# Reading a minibinder's interface with HigA

The target is HigA, an HTH-type transcriptional regulator and antitoxin from Arcicella: MITIIINKIKRRLDTNYLTPVAMPPSDLLRNEIKERGLKQTDLAEKLGISQPFLNCLLKEKKKVSIELAIRLEEVLDIEAEQWVKLQRLFDKIETRNKTEQSLQNLNISS

The starting minibinder has 83 residues: SPGENFTPEEKAAKRAELRDLEKEVRATNRFRRAYLKKNKALLKKGGGLSPKERARIQKKIDQVTRDMEDDAADLKEARGLLN

A model of the two together, with the target as the first chain:
């Protein structure tokens, strides 16, 4: 009984976000900044990065590296693995969407 | 399924597994809430969305909402089984 319940939860955590919407780490970061009332200048200083670099992250011009993910964990108390997982899921979904659009343009069923 | 007769050591191991899972659910829910906020804002703006596009966005909102509710209910049931 309990193993079945645990496995249902694990399946939802892994499967349900691969299909509907590409969401970048920037959306999570922006939401945390807003909820915590952080100033970008203060956050950039705590992260050990420049404010222009932080702005690039928020505009999706730069990706979250493992090094940055570790710093985000230290500053925001959100595990580095979650940032890395989110970046990987976003990249995977974006690639899948572009591939699906290309296949539809060639009139190939998925 | 058959009734589960856990030893005290087996119960402790399952409780630890459940605590780790609760942590993972909470982390995923931060993502889910931001996802819901983004998609609900898209529906409010309208922005020339077709009925098909609106339905697709609403389906995404419903799926994530249902998953959050189902995770919460399943966690509650799992905790009850280990008491």
């Amino acid at each position: 009984m309990i193993t079945i319940i645990i496995n249902k939860i694990k399946r939802r955590l892994d499967t349900n976000y691969l299909t509907p919407v590409a969401m970048p780490p920037s959306d999570l970061l922006r939401n945390e900044i807003k909820e915590r009332g952080l100033k970008q200048t203060d956050l950039a200083e705590k992260l050990g990065i420049s404010q222009p670099f932080l702005n690039c992250l928020l505009k999706e011009k730069k990706k979250v590296s493992i090094e940055l993910a570790i710093r985000l964990e230290e500053v925001l108390d959100i595990e580095a693995e979650q940032w890395v997982k989110l970046q990987r899921l976003f990249d995977k979904i974006e690639t899948r969407n572009k591939t699906e659009q290309s296949l539809q343009n060639l009139n190939i069923s998925s | 399924s058959p009734g589960e007769n856990f030893t005290p050591e087996e119960k402790a191991a399952k409780r630890a597994e459940l605590r780790d899972l609760e942590k993972e659910v909470r982390a995923t829910n931060r993502f889910r809430r931001a996802y819901l906020k983004k998609n609900k804002a898209l529906l409010k703006k309208g922005g020339g969305l077709s009925p098909k596009e609106r339905a697709r966005i609403q389906k995404k909102i419903d799926q994530v909402t249902r998953d959050m509710e189902d995770d919460a209910a399943d966690l509650k049931e799992a905790r009850g089984l280990l008491n």

All structures and binding effects described here are computed, and none are measured.

The binder's two helices lie against the target's N-terminal helix. There, target I2, I5, I6, I9 and L13 form a hydrophobic stripe, bordered by the positive charges of K8, K10 and R12. Further along, the binder reaches target Y17, M23, D27 and L86. Each design mutates the baseline, meaning the best binder so far, and is compared with it.

## 1. K60->E + D74->I + E77->P

Binder K60 grazes target P20, and binder E77 rests on target I5. Binder D74 lies against target I5 and I9 and forms salt bridges with K8 and R12.

The variant looks like a worse binder than the baseline in the prediction, and is dropped. It cannot be placed reliably on the target. Isoleucine cannot form salt bridges and proline disrupts helices, so either could be responsible.

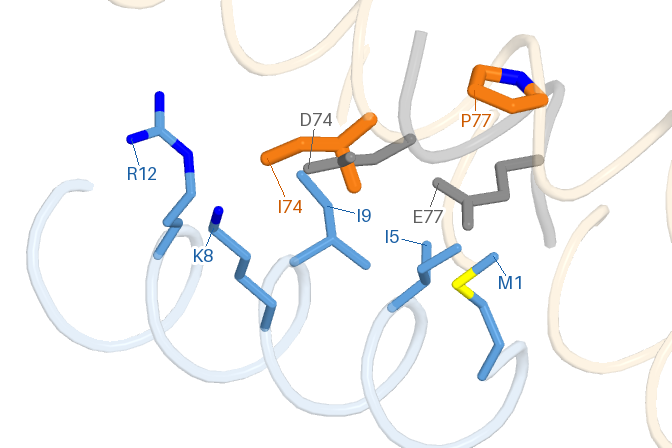
D74->I + E77->P near target I5, K8, I9 and R12, with old side chains gray, new ones orange and target residues blue. Here and below, any dashes link polar atoms that lie close in one sampled model; the text follows the consensus of the predictions, so the two can differ.

## 2. F6->W + D67->Y + D74->Y

Binder F6 touches target I2, binder D67 leans on target R12, and binder D74 pairs with target K8 and R12.

What these mutations do, basically, is reduce predicted binding, so the baseline stays. No dependable arrangement emerges, but removing two acids beside target R12 is a plausible cost.

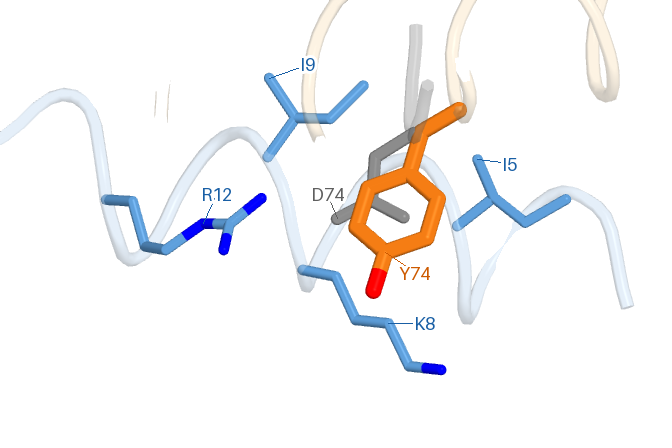
D74->Y beside target I5, K8, I9 and R12.

## 3. K14->Y + E53->Y + D74->E

Binder K14 just reaches target T3, binder E53 has no consistent partner, and binder D74 bridges target K8 and R12.

The model suggests that these mutations leave affinity higher than before, and all three enter the baseline. Binder Y14 covers target I2, T3 and I6, and binder Y53 meets target P20. Binder E74 keeps target I5, I9 and R12 but loses K8. Elsewhere, binder Y35 gains a hydrogen bond to the backbone of target V21, while binder D70 loses one to target R12. The tyrosines may help by burying more surface, though no mutation is tested alone.

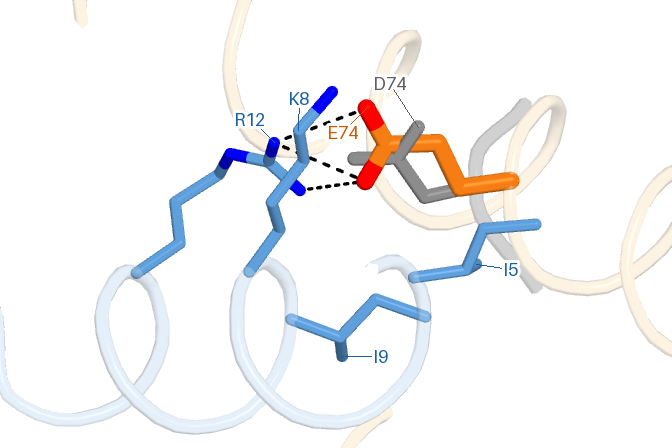
D74->E beside target I5, K8, I9 and R12.

## 4. K38->R + L42->F + L82->A

Binder K38 lies on target V21 and M23 and pairs with D27. Binder L42 and L82 touch target V21 and I2, respectively.

The variant is predicted to bind worse than the baseline and is set aside. Binder R38 contacts target M23, P24 and D27, with its salt bridge now to target E60. Binder F42 only brushes target N97, as binder A82 does target I2. Poorer coverage of target V21 and I2 may explain the loss.

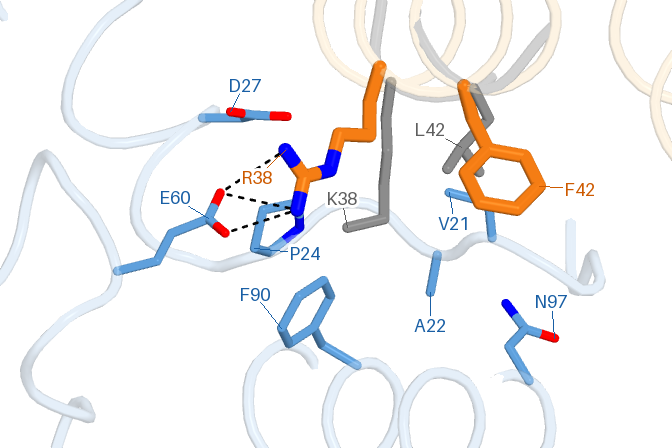
K38->R + L42->F near target V21, P24, D27, E60 and N97, with the old binder laid onto the new pose.

## 5. L42->Y

Binder L42, which rests on target V21, now changes alone.

What L42->Y does is reduce predicted binding, so leucine stays. Binder Y42 finds no lasting contact, and binder Y35 loses its hydrogen bond to target V21. Both aromatic replacements lose that bond, suggesting that a ring fits poorly here.

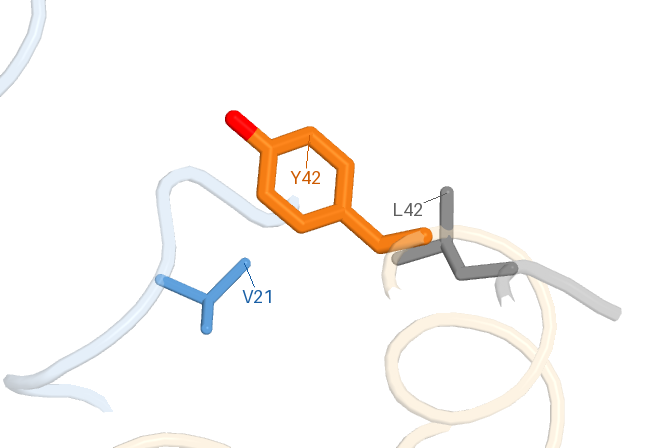
L42->Y beside target V21.

## 6. Y14->I + D71->H + E74->R

Binder Y14 covers target I2, T3 and I6, while binder D71 and E74 both form salt bridges with target R12.

The model suggests that affinity ends up far lower than before, and the baseline stands. The variant's position is uncertain. Replacing both partners of target R12, one with a positive charge, probably turns attraction into repulsion, and losing the tyrosine may add to that.

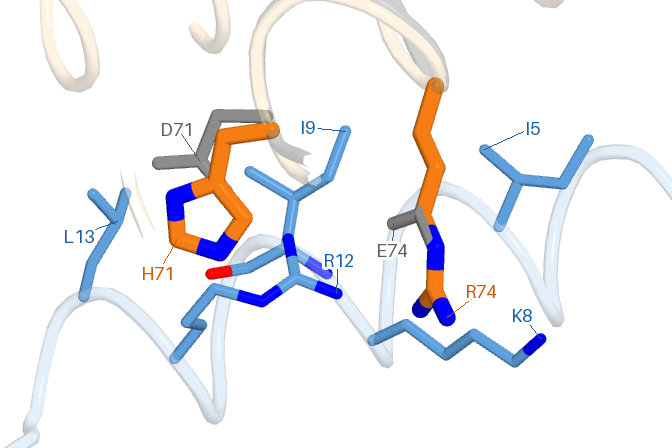
D71->H + E74->R near target I5, K8, I9, R12 and L13, with the variant laid onto the earlier pose.

## 7. E17->Q + F31->G + G46->F

Binder E17 touches target I6 and pairs with K10. Binder F31 sits against target L28, Q82 and L86, while binder G46 makes no regular contact.

The modelled variant looks like a better binder and becomes the baseline. The pose shifts, with binder F46 settling on target M23 and L86, while binder Q17 and G31 only skim the target. Binder L49 also reaches target M23, and binder N39 hydrogen bonds to the backbone of target V21, although binder R32 leaves target Y17. In effect, a phenylalanine moves along the helix, perhaps to a better approach to this hydrophobic patch. The individual contributions remain unresolved.

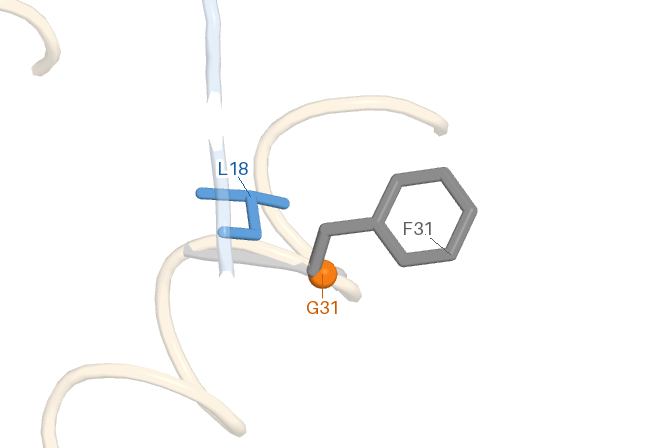
F31->G near target L18, with the old binder laid onto the new pose.

## 8. A16->K

Binder A16 has no persistent contact with the target.

What A16->K does, basically, is boost predicted binding, and it is carried forward. The lysine has no persistent contact either, so the contacts do not explain the gain.

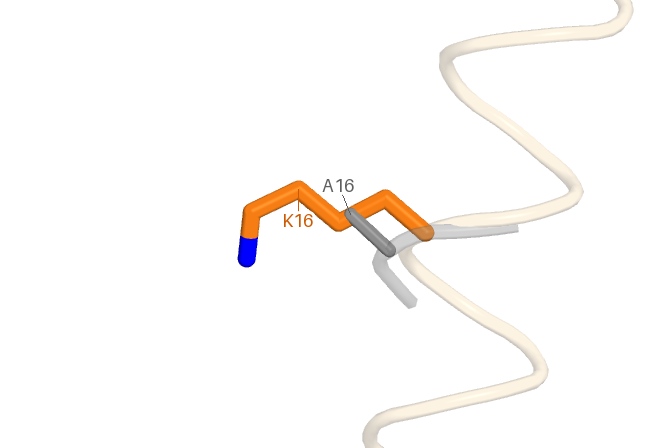
A16->K, with no target residue close enough to draw.

## 9. L21->V + N39->M + S50->A

Binder L21 nestles among target I6, I9 and K10. Binder N39 bonds to the backbone of target V21, and binder S50 touches target D27.

The model puts affinity far lower than before, so none of the mutations is kept. Binder V21 retains only target I9, binder M39 loses the hydrogen bond, and binder A50 loses contact. Shorter reach and missing polar groups could both matter, despite some new contacts elsewhere.

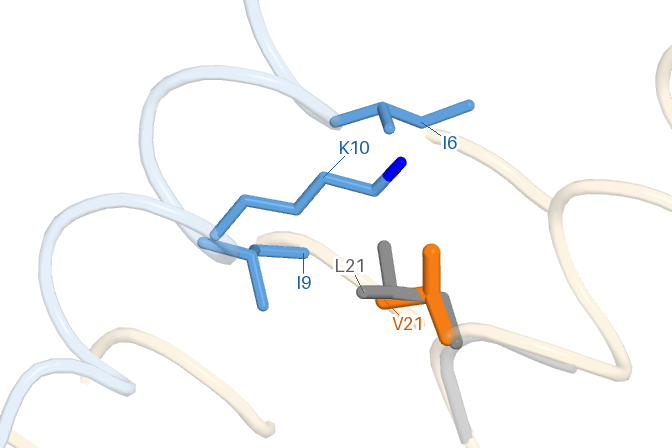
L21->V near target I6, I9 and K10, with the old binder laid onto the new pose.

## 10. T28->L

Binder T28 sits against target L13.

The T28->L variant looks like a much worse binder in the prediction and is discarded. Binder L28 still touches target L13, but binder V25 no longer does, and binder S50 leaves target D27. The larger side chain may crowd a closely fitted spot.

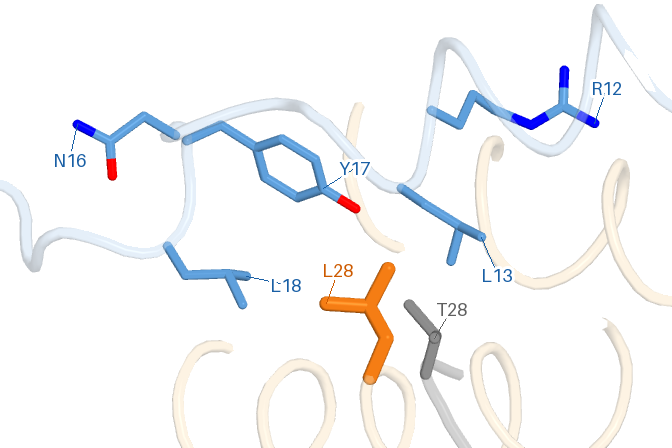
T28->L among target R12, L13, N16, Y17 and L18.

## 11. L18->Y

Binder L18 rests on target I6.

What L18->Y does is sharply reduce predicted binding, so the baseline holds. The tyrosine makes no stable contact, and farther away binder Y35 loses the target's own L18. The ring probably cannot fit where leucine does.

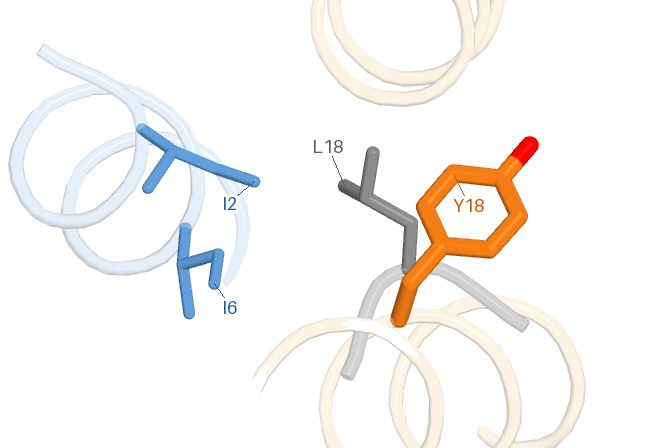
L18->Y near target I2 and I6.

## 12. V25->W + R32->F + L49->T

Binder V25 and R32 touch target L13 and L18, respectively. Binder L49 lies on target M23 and makes a backbone hydrogen bond with target N31.

The model suggests that these mutations leave affinity far lower, and they are dropped. With no trustworthy placement, the reasons are tentative: tryptophan may crowd target L13, and threonine offers target M23 less hydrophobic surface.

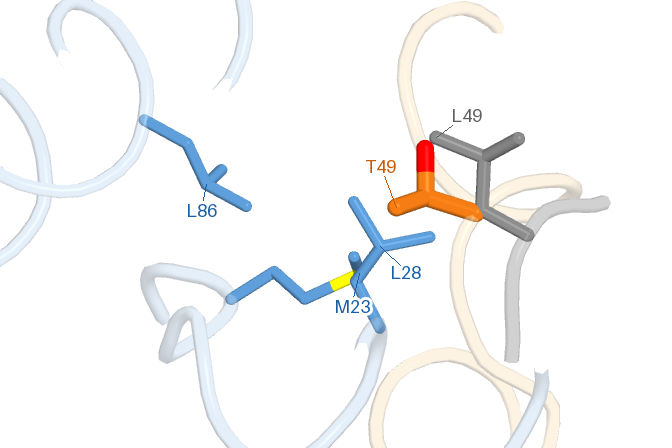
L49->T near target M23, L28 and L86, with the variant laid onto the earlier pose.

## 13. L21->A + I57->L + A78->N

Binder L21 contacts target I6, I9 and K10. Binder I57 meets target V21, and binder A78 faces target I2.

The variant is predicted to be a far worse binder than the baseline, which stays. Its binding geometry is unresolved. As in design 9, shortening binder L21 accompanies a large loss, but neither design isolates it. A polar asparagine against target I2 could also hurt.

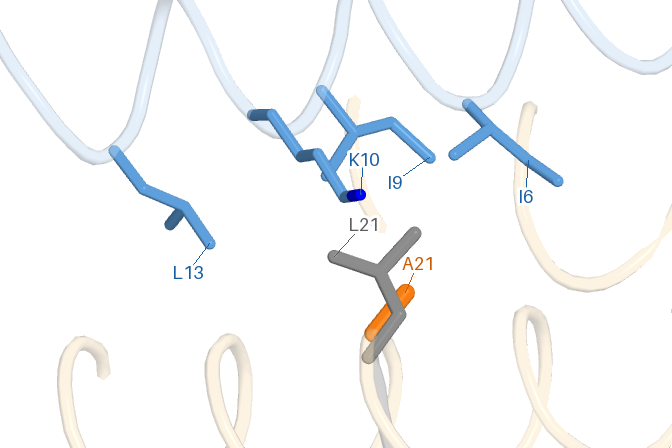
L21->A near target I6, I9, K10 and L13, with the variant laid onto the earlier pose.

## 14. E4->P + F6->E + L81->F

Binder loop residues E4 and F6 touch target M1 and I2, respectively, and binder L81 touches both.

What these mutations do, basically, is leave predicted binding about as it was, and the baseline is retained. Binder P4 and E6 disengage, binder L18 loses target I6, and binder F81 lies on target M1 and I5. Either the lost contacts matter little or the phenylalanine compensates.

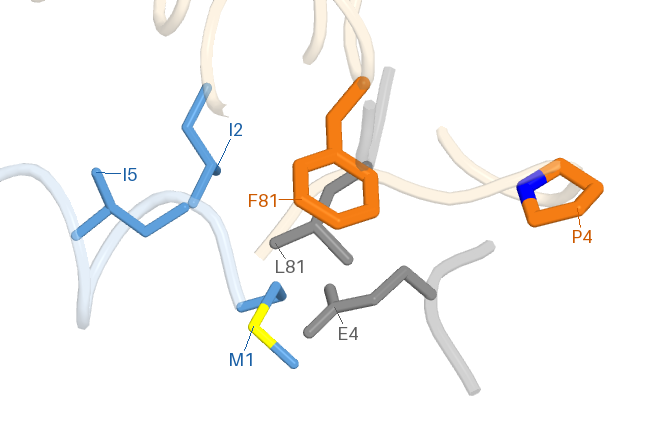
E4->P + L81->F near target M1, I2 and I5.

## 15. R32->H

Binder R32 lies against target L18.

The model suggests that R32->H leaves affinity far lower than before, so arginine stays. Histidine fails to hold the contact, and binder Y35 also loses target L18, while binder Q63 and D67 pick up target Y17. Arginine's long, flexible chain probably provides reach that histidine lacks.

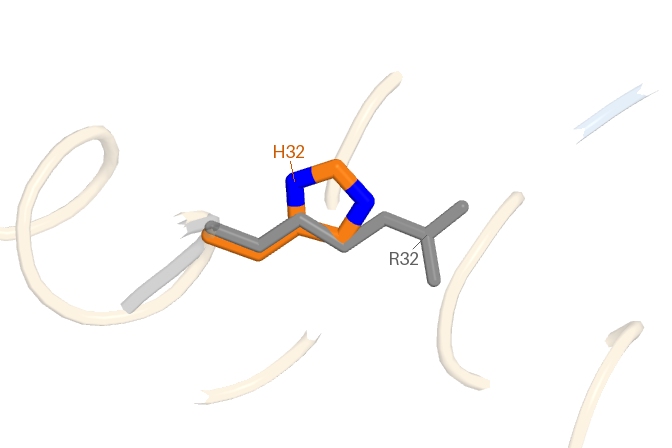
R32->H, with the old binder laid onto the new pose and no target residue close enough to draw.

## 16. E24->I

Binder E24 touches target L13 and sits near the like charge of target D14.

The E24->I variant looks like a far worse binder in the model and is not kept. It has no reliable docked position, so contacts cannot explain the result. Removing a repulsion might seem helpful, but branched isoleucine may fit this edge less well than flexible glutamate.

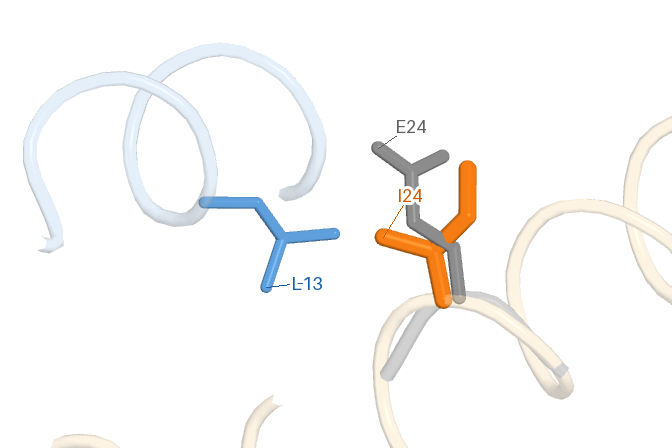
E24->I beside target L13, with the variant laid onto the earlier pose.

## The resulting binder

The best is design 8, which carries K14->Y + A16->K + E17->Q + F31->G + G46->F + E53->Y + D74->E. It is predicted to bind far better than the start, with a confidently modelled interface.

Its sequence is: SPGENFTPEEKAAYRKQLRDLEKEVRATNRGRRAYLKKNKALLKKFGGLSPKYRARIQKKIDQVTRDMEDDAAELKEARGLLN

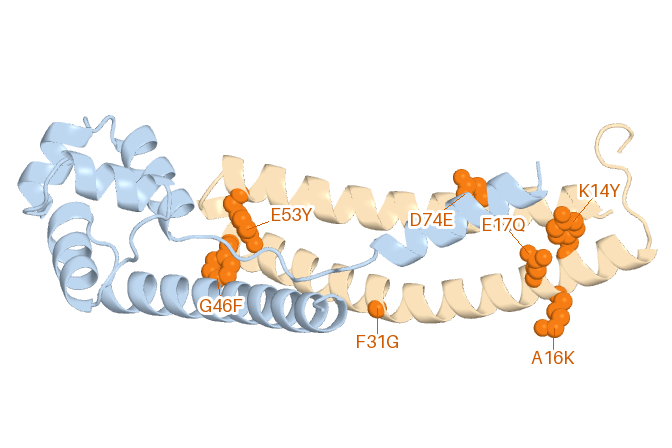
The whole final complex, with the target pale blue, the binder pale orange and side chains that differ from the start as orange spheres.

## What HigA wants from a binder

Along the target's N-terminal stripe, the predictions favor closely fitted side chains: leucines at binder positions 18 and 21, and compact V25 and T28 beside E24. Binder Y14 covers target I2 and hydrogen bonds to target T3. Acids at binder positions 71 and 74 suit target R12, and the long binder R32 joins Y35 against target L18.

Around target V21 and M23, the favored design combines hydrophobic cover with backbone hydrogen bonds. Binder F46 contacts target M23, L86 and L89, binder L49 and Y53 also meet target M23, and binder N39 and Y53 bond to the backbone of target V21.

Single mutations argue against tyrosine at binder positions 18 and 42, isoleucine at 24, leucine at 28 and histidine at 32, and they favor lysine at 16 for no evident reason. Less directly, combined mutations argue against shortening binder L21 or removing the acids facing target R12. Overall, the predictions favor new rings where the binder had little contact, and mostly disfavor extra bulk where it already fits.